Q: How does a small protein grip a site made of mostly hydrophobic strands, bordered by loops with charged side chains? The target is the C-terminal domain-containing flagellar P-ring formation protein FlgA from Sphingomonadales, and the binder is a 72-residue minibinder.

Target: MAQAQFADPADIDLAVAQFTGLPIGAEGGARQLTDRRLRLARCNTPLALSWHGSARANVVVECPDRGGWRIFVPVREAQREQVASEAPLVSRGDSVSVAVAGPGFTVSQVGEAMDSGAAGEWVRVRIAGRRDVLRARVERPGVVVLPLS

Starting binder: NLPNLSGYVLIRVIIKDNSALLEFREVDPSKPRRRSRKVKFSLKGLTSSEEILLRVARKAEEVYKELAEEEQ

Structure prediction before any mutation:
């Protein structure tokens, strides 16, 4: 019987392979299998997958449960024509709104994009006046979101 | 979708080094003057932009729930 306390690494591998359309280890696919010793909480909702940045160097795998988790899965470099490419909605150097949305409200701050990204992709952003970066998902032109979960 | 609101909207967020200020404004069209509610709270001990933004958003959610309860 599979253990119910932790996410099964094989399910993560399958989700990533389905998302990229390529097998684990192939060019354009996940670089390697998920570590069997990984201790991520079992996810009770379907995993959400998206690309990190327009270069698509990583797949973001997210458990959207409250108190869930996010991991970044490295992808093997592929020929550009093998990777579906969308025009970026956010370009590196852009001034962007960094938003955290709750039920009926939005908290936002101005920041600078450190990566380019199309809709749904994760980019690094530096909030004005701060030195650290955070990762947020491109929602629309000039707007990136940080999920509350 | 609005979360069973009391007629307040978050209109202003100010984040400083160790504190934040949230300002909610009443949007009830039946009132000739619209009230504002300001909430100031500490960010002391938070070191990352992500932690800060999430703390502020969670505080905003708390205040929204309190305002909804006051209306009913």
């Amino acid at each position: 019987m599979a253990q119910a306390q932790f996410a099964d690494p094989a399910d993560i591998d399958l989700a990533v392979a389905q998302f990229t359309g390529l097998p684990i280890g192939a060019e354009g696919g996940a670089r390697q299998l998920t570590d069997r010793r990984l201790r991520l909480a079992r996810c009770n909702t379907p995993l959400a997958l998206s690309w990190h940045g327009s270069a698509r160097a990583n797949v973001v795998v997210e458990c959207p449960d409250r108190g869930g988790w996010r991991i970044f899965v490295p992808v093997r470099e592929a020929q550009r024509e093998q990777v579906a490419s969308e025009a970026p909605l956010v370009s590196r150097g852009d001034s962007v709104s960094v938003a955290v949305a709750g039920p009926g409200f939005t908290v936002s701050q101005v920041g600078e994009a450190m990566d380019s990204g199309a809709a749904g992709e994760w980019v690094r952003v530096r909030i004005a006046g701060r030195r650290d970066v955070l990762r947020a998902r491109v929602e629309r032109p000039g707007v990136v979101v940080l999920p509350l979960s | 979708n609005l979360p069973n609101l009391s007629g307040y909207v978050l209109i202003r967020v100010i984040i400083k080094d160790n504190s934040a200020l949230l300002e909610f404004r009443e949007v009830d069209p039946s009132k000739p003057r619209r009230r504002s509610r300001k909430v100031k709270f500490s960010l002391k001990g938070l070191t990352s932009s992500e932690e800060i933004l999430l703390r502020v958003a969670r505080k905003a959610e708390e205040v929204y729930k309190e305002l909804a309860e006051e209306e009913q």

A: It has to cover the greasy surface while satisfying the polar groups at the rim. The starting binder lays its helix across target V100, F105, V107 and L146, and its first strand against F105, V107 and Q109. All structures and binding effects here are computed, not measured, and may be mistaken.

Q: With that design as the baseline, what do binder substitutions S49E and R58K do? In the helix, S49 hydrogen-bonds to target R130 and D132, while R58 grazes target L148.

A: Predicted binding is much weaker, and the mutant has no reliable docked position. Glutamate may crowd the site and repel D132, though R58K could contribute.

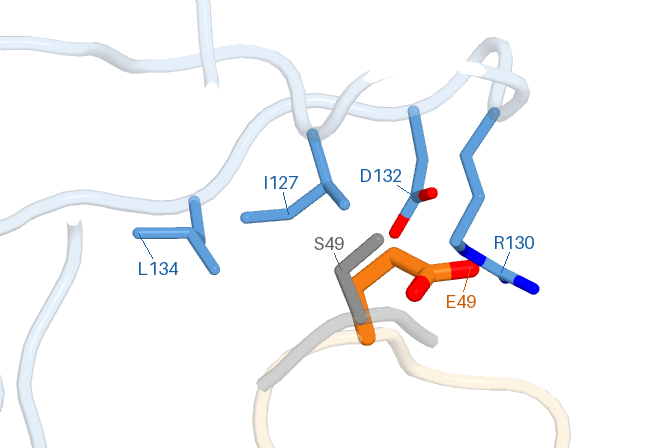
S49E overlaid on the baseline pose near target I127, R130, D132 and L134, with the old side chain gray, the new one orange and target residues blue. The close-ups each come from a single predicted structure, whose polar contacts are dashed; the text follows the consensus of the predictions, so the two can differ.

Q: What about L54W with Y64L? Both are in the helix, where L54 rests on target L146 and L148, and Y64 skims P103 and G104.

A: Computed binding is about level, so the baseline stays. W54 keeps the leucine's partners, adds S149 and hydrogen-bonds to the P147 backbone. L64 meets F105, while binder P3 leaves G104. The gains and losses may cancel.

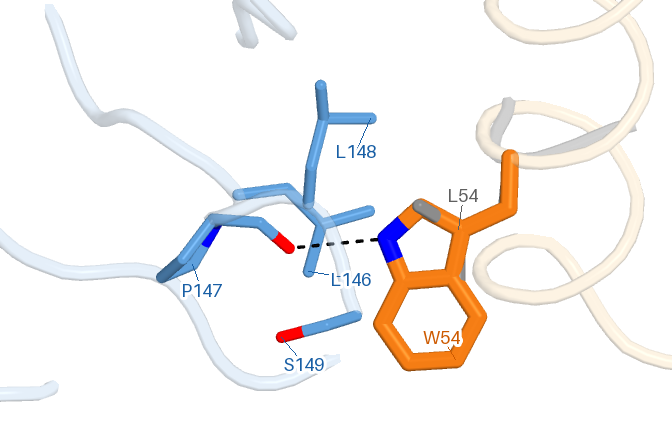
L54W beside target L146, P147, L148 and S149, with the old binder overlaid on the new pose.

Q: And I15S with L53W? I15, in the first strand, lies against target Q109, and helix residue L53 touches Q109 and L146.

A: This is a far poorer predicted binder, with no dependable placement on the target. Tryptophan may be too bulky in the middle of the interface, and serine gives up hydrophobic surface. Either could be responsible.

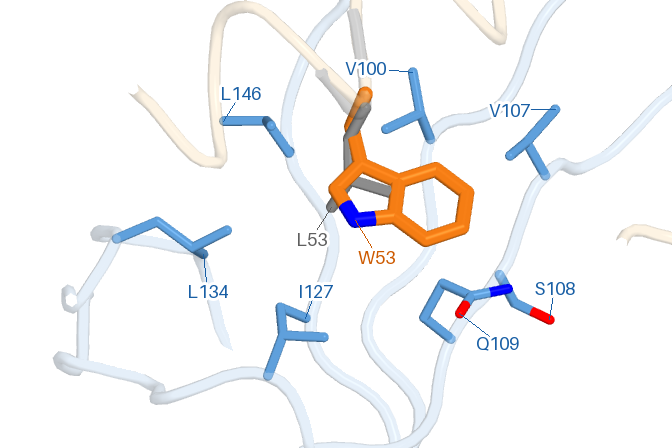
L53W overlaid on the baseline pose among target V100, V107, Q109, I127 and L146.

Q: How does L10V with R58K fare? First-strand L10 sits on target F105, and R58 has its light touch on L148.

A: The modelled interaction gets weaker. V10 contacts V107 instead of F105, and K58 has no lasting partner, although binder L5 gains G104 and L53 gains I127. Valine may be too short to cover the F105 ring, but its effect is not separated from that of R58K.

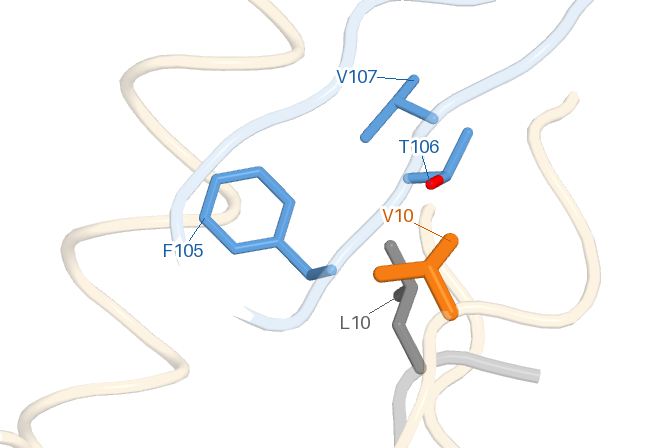
L10V beside target F105, T106 and V107.

Q: Take S49K with E61V. S49 has its hydrogen bonds to target R130 and D132, and E61, further along the helix, leans on F105.

A: Computed binding goes down sharply, and no trustworthy complex emerges. Both charges at position 49 have now accompanied a large drop, which suggests that serine's small size and hydroxyl matter. Each came with another substitution, however, and valine is also unfavorable in helices.

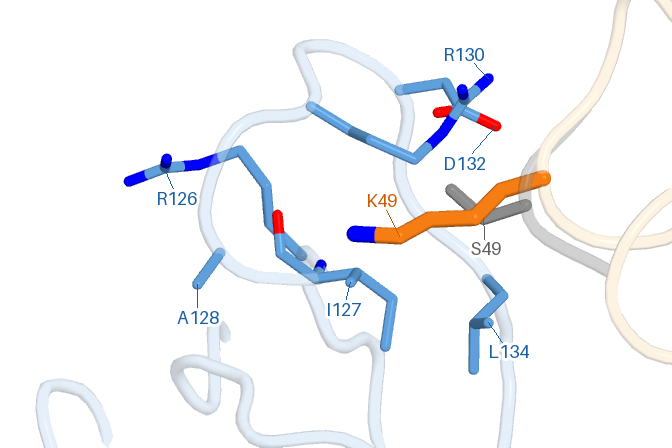
S49K overlaid on the baseline pose near target I127, R130, D132 and L134.

Q: What happens with V13L and L54H? V13, in the first strand, contacts target V107, and L54 covers L146 and L148.

A: Predicted affinity is much lower. Both new residues keep those partners, and H54 hydrogen-bonds to the P147 backbone. Binder P3 gains F105, but L10 loses it and L53 loses Q109. The larger L13 may displace its neighbors, or histidine may be too polar for this leucine patch.

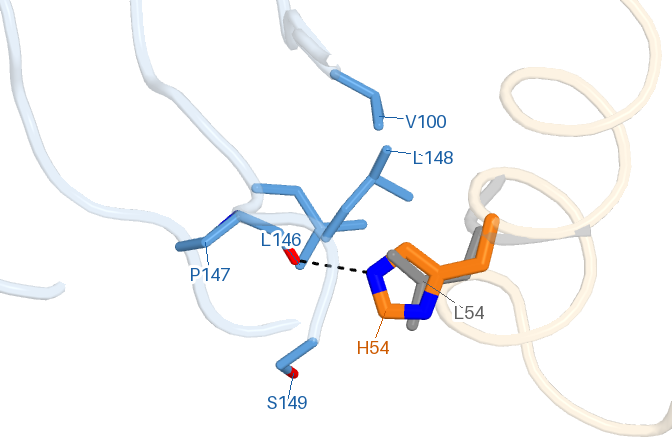
L54H beside target V100, L146, P147 and L148.

Q: And S48L with V56M? S48, in the loop before the helix, brushes target R130 and D132. Helix residue V56 sits against V107.

A: Predicted binding is weaker. L48 still only brushes the charged pair, M56 stays on V107, and binder L10 gains V107 too. The contacts do not explain the decline, though a compact valine might fit better than a flexible methionine.

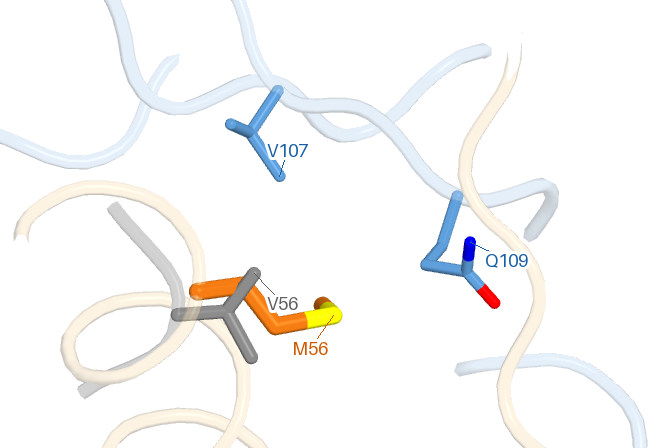
V56M beside target V107 and Q109.

Q: What of P3S with L21F? P3, in the N-terminal loop, touches target G104, while second-strand L21 has no regular target contact.

A: Predicted affinity is essentially unchanged. Neither new residue holds on to the target, and binder Y64 settles against P103. The proline's contact appears dispensable.

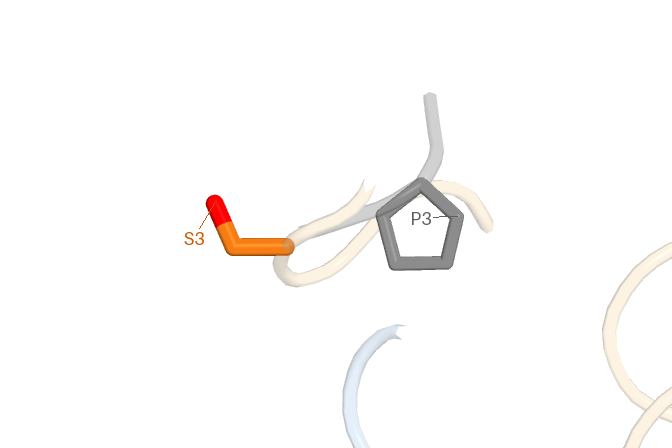
P3S, with the old binder overlaid on the new pose and no target residue near enough to draw.

Q: How about I15H with V56I? I15 lies on target Q109, and V56 on V107.

A: The mutant is a poorer predicted binder. Both contacts persist, and binder L54 gains V100, so the contacts offer no clear reason. As methionine and isoleucine at 56 both accompany declines, space there may be tight. The polar ring at 15 is an equally possible cause.

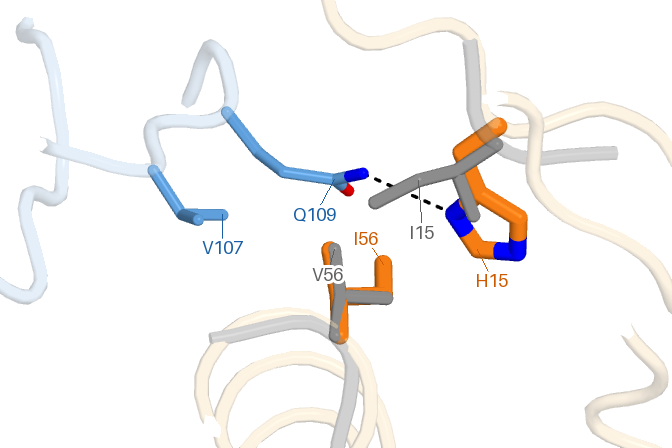
V56I and I15H beside target V107 and Q109, with the old binder overlaid on the new pose.

Q: Consider P3V with L54I. P3 meets target G104, and L54 meets L146 and L148.

A: The modelled interaction holds about steady. V3 keeps G104, I54 only skims P147 and L148, and binder L10 slips off F105. Snug packing at 54 therefore seems optional, as does the L10 contact in this setting.

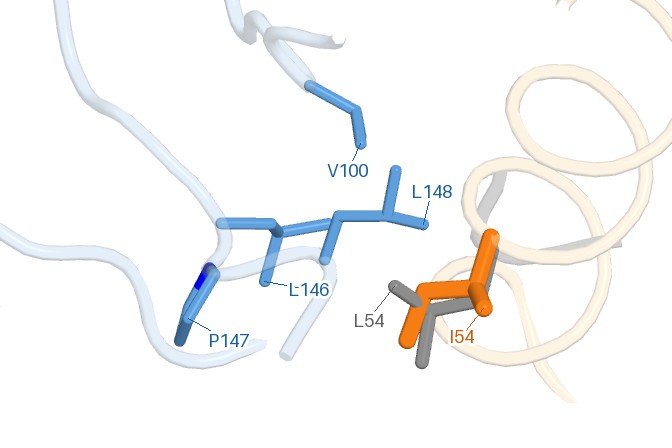
L54I beside target V100, L146, P147 and L148.

Q: What do L10K and E61Q do? Both original residues rest on target F105.

A: Computed binding goes down. Q61 stays on F105, but K10 has no persistent contact. Binder I11 picks up F105 and Y64 picks up P103, while P3 loses G104. Lysine probably suits this hydrophobic spot poorly, though E61Q may share the cost.

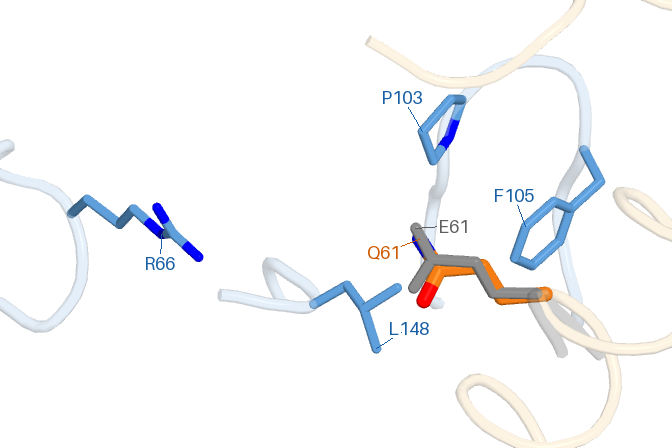
E61Q among target R66, P103, F105 and L148.

Q: And I52R with E61R? Helix residue I52 only grazes target R130, and E61 leans on F105.

A: The modelled interaction gets stronger, and this mutant becomes the baseline. R61 lies against F105 and L148 and hydrogen-bonds to the S149 backbone. R52 touches R130 despite their like charges. Binder L53 and L54 gain V100, while L54 lets go of L148. Arginine at 61 plausibly offers a reach that valine and glutamine lack, but neither substitution is tested alone.

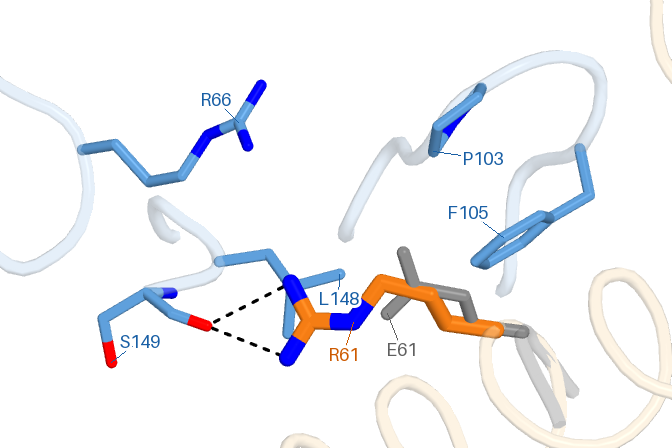
E61R among target R66, P103, F105, L148 and S149.

Q: From that baseline, what about L54F with R58Y? L54 now touches target V100 and L146, while R58 skims L148 and S149.

A: Predicted affinity is lower. F54 contacts V100, P147 and L148, Y58 rests on L148, and binder L2 gains G104. However, binder E50 loses L146, and L53 loses V98 and V100. Tryptophan at 54 was tolerated earlier, so bulk alone is an unlikely reason. The two rings together may shift the helix.

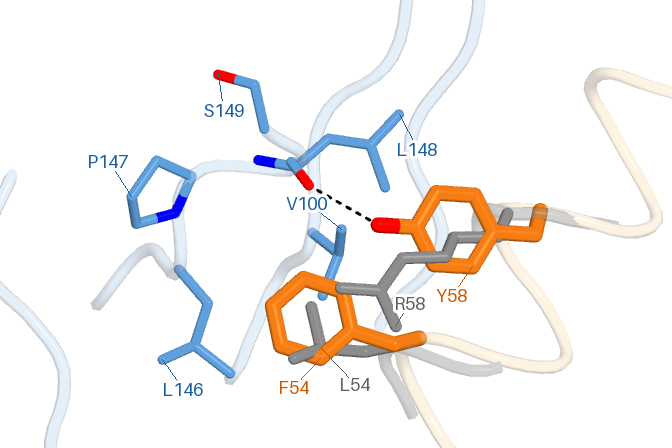
L54F and R58Y beside target V100, L146, P147, L148 and S149.

Q: How does S48N with E50R fare? S48 brushes target R130 and D132, and E50, early in the helix, lies on L146.

A: Computed binding hardly moves, and the baseline stays. N48 remains at the fringe, and R50 lies on L134 instead. With the charge reversal tolerated, position 50 probably contributes mainly through the nonpolar stem of its side chain.

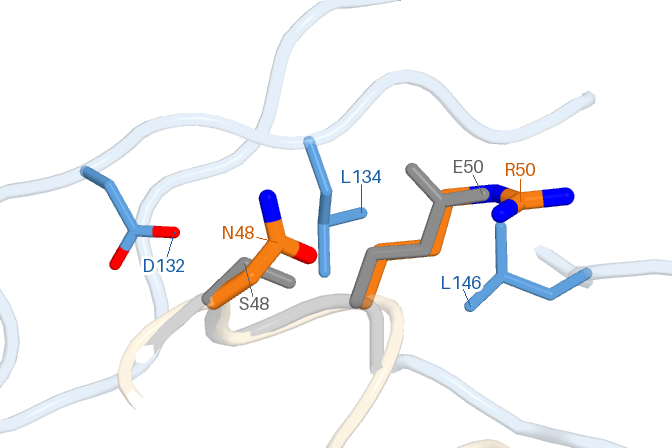
E50R and S48N near target D132, L134 and L146, with the old binder overlaid on the new pose.

Q: What about V9R in the first strand and F24W in the second? Neither original residue has a sustained target contact.

A: Predicted binding is stronger, so both substitutions join the baseline. W24 reaches target F105, and R9 just grazes G104. Binder L10 forms a backbone-to-backbone hydrogen bond with G104, N4 also meets G104, and Y64 moves from G104 and F105 to P103. The larger ring and the backbone pairing may secure this loop, though the credit cannot be divided between the substitutions.

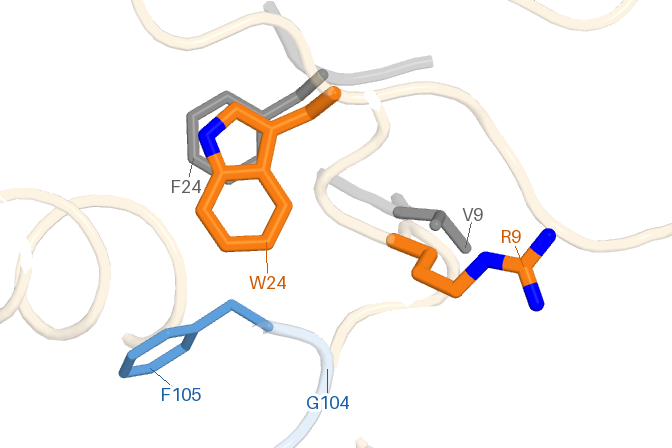
F24W and V9R beside target G104 and F105.

Q: And P32K with F41L? P32 is in a loop and F41 in the third strand, and neither engages the target.

A: Predicted binding stays much the same, and neither is kept. The new residues also make no lasting contact. W24 loses F105 without evident cost, which cautions against crediting that contact alone for the previous gain.

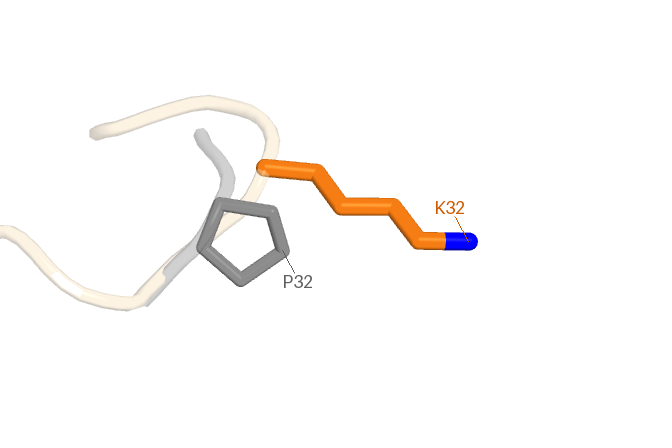
P32K, with no target residue near enough to draw.

Q: What do N1Q and E69A do? N1 starts the chain and E69 is late in the helix, both without a stable target partner.

A: Predicted affinity is about equal, leaving the baseline in place. Neither new residue takes up a contact, as might be expected outside the interface.

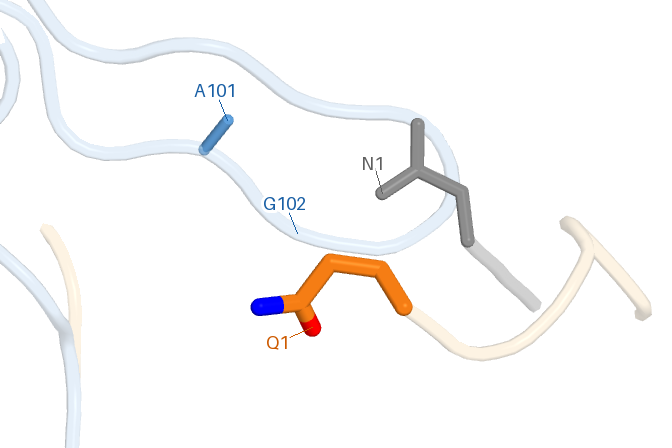
N1Q near target A101 and G102.

Q: Which design comes out best overall?

A: The one carrying V9R, F24W, I52R and E61R. It is a far better predicted binder than the start, and its interface is modelled with confidence.

Final binder: NLPNLSGYRLIRVIIKDNSALLEWREVDPSKPRRRSRKVKFSLKGLTSSEERLLRVARKAREVYKELAEEEQ

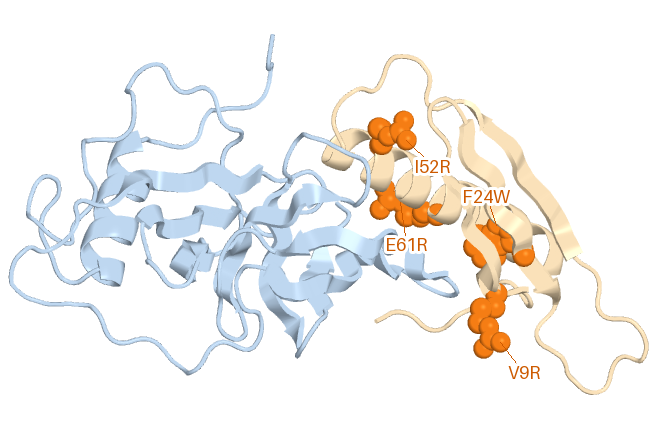
The whole final complex, with the target pale blue, the binder pale orange and side chains that differ from the start as orange spheres.

Q: So what does this target want from a binder?

A: The predictions favor a closely fitted hydrophobic center with hydrogen bonds at its edges. Binder V13, L53, V56, A57 and A60 supply small or medium nonpolar side chains over target V98, V100, F105 and V107, with I15 against Q109 and L54 against L146. At one edge, the small, polar S49 bonds to target R130 and D132, helped by the T47 backbone bond to R130. At the other, binder L10, W24 and R61 surround F105, the L10 backbone pairs with G104, and the long R61 reaches the S149 backbone.

Since the substitutions come in pairs, the cautions are tentative. The predictions argue against a long charged residue at binder position 49, larger side chains at 13, 53 and 56, polar ones at 15, and valine or lysine at 10. Position 54 tolerates tryptophan or isoleucine, yet histidine and phenylalanine there accompany weaker predicted binding. Positions 3 and 50, and those away from the interface that leave computed binding unchanged, appear more forgiving.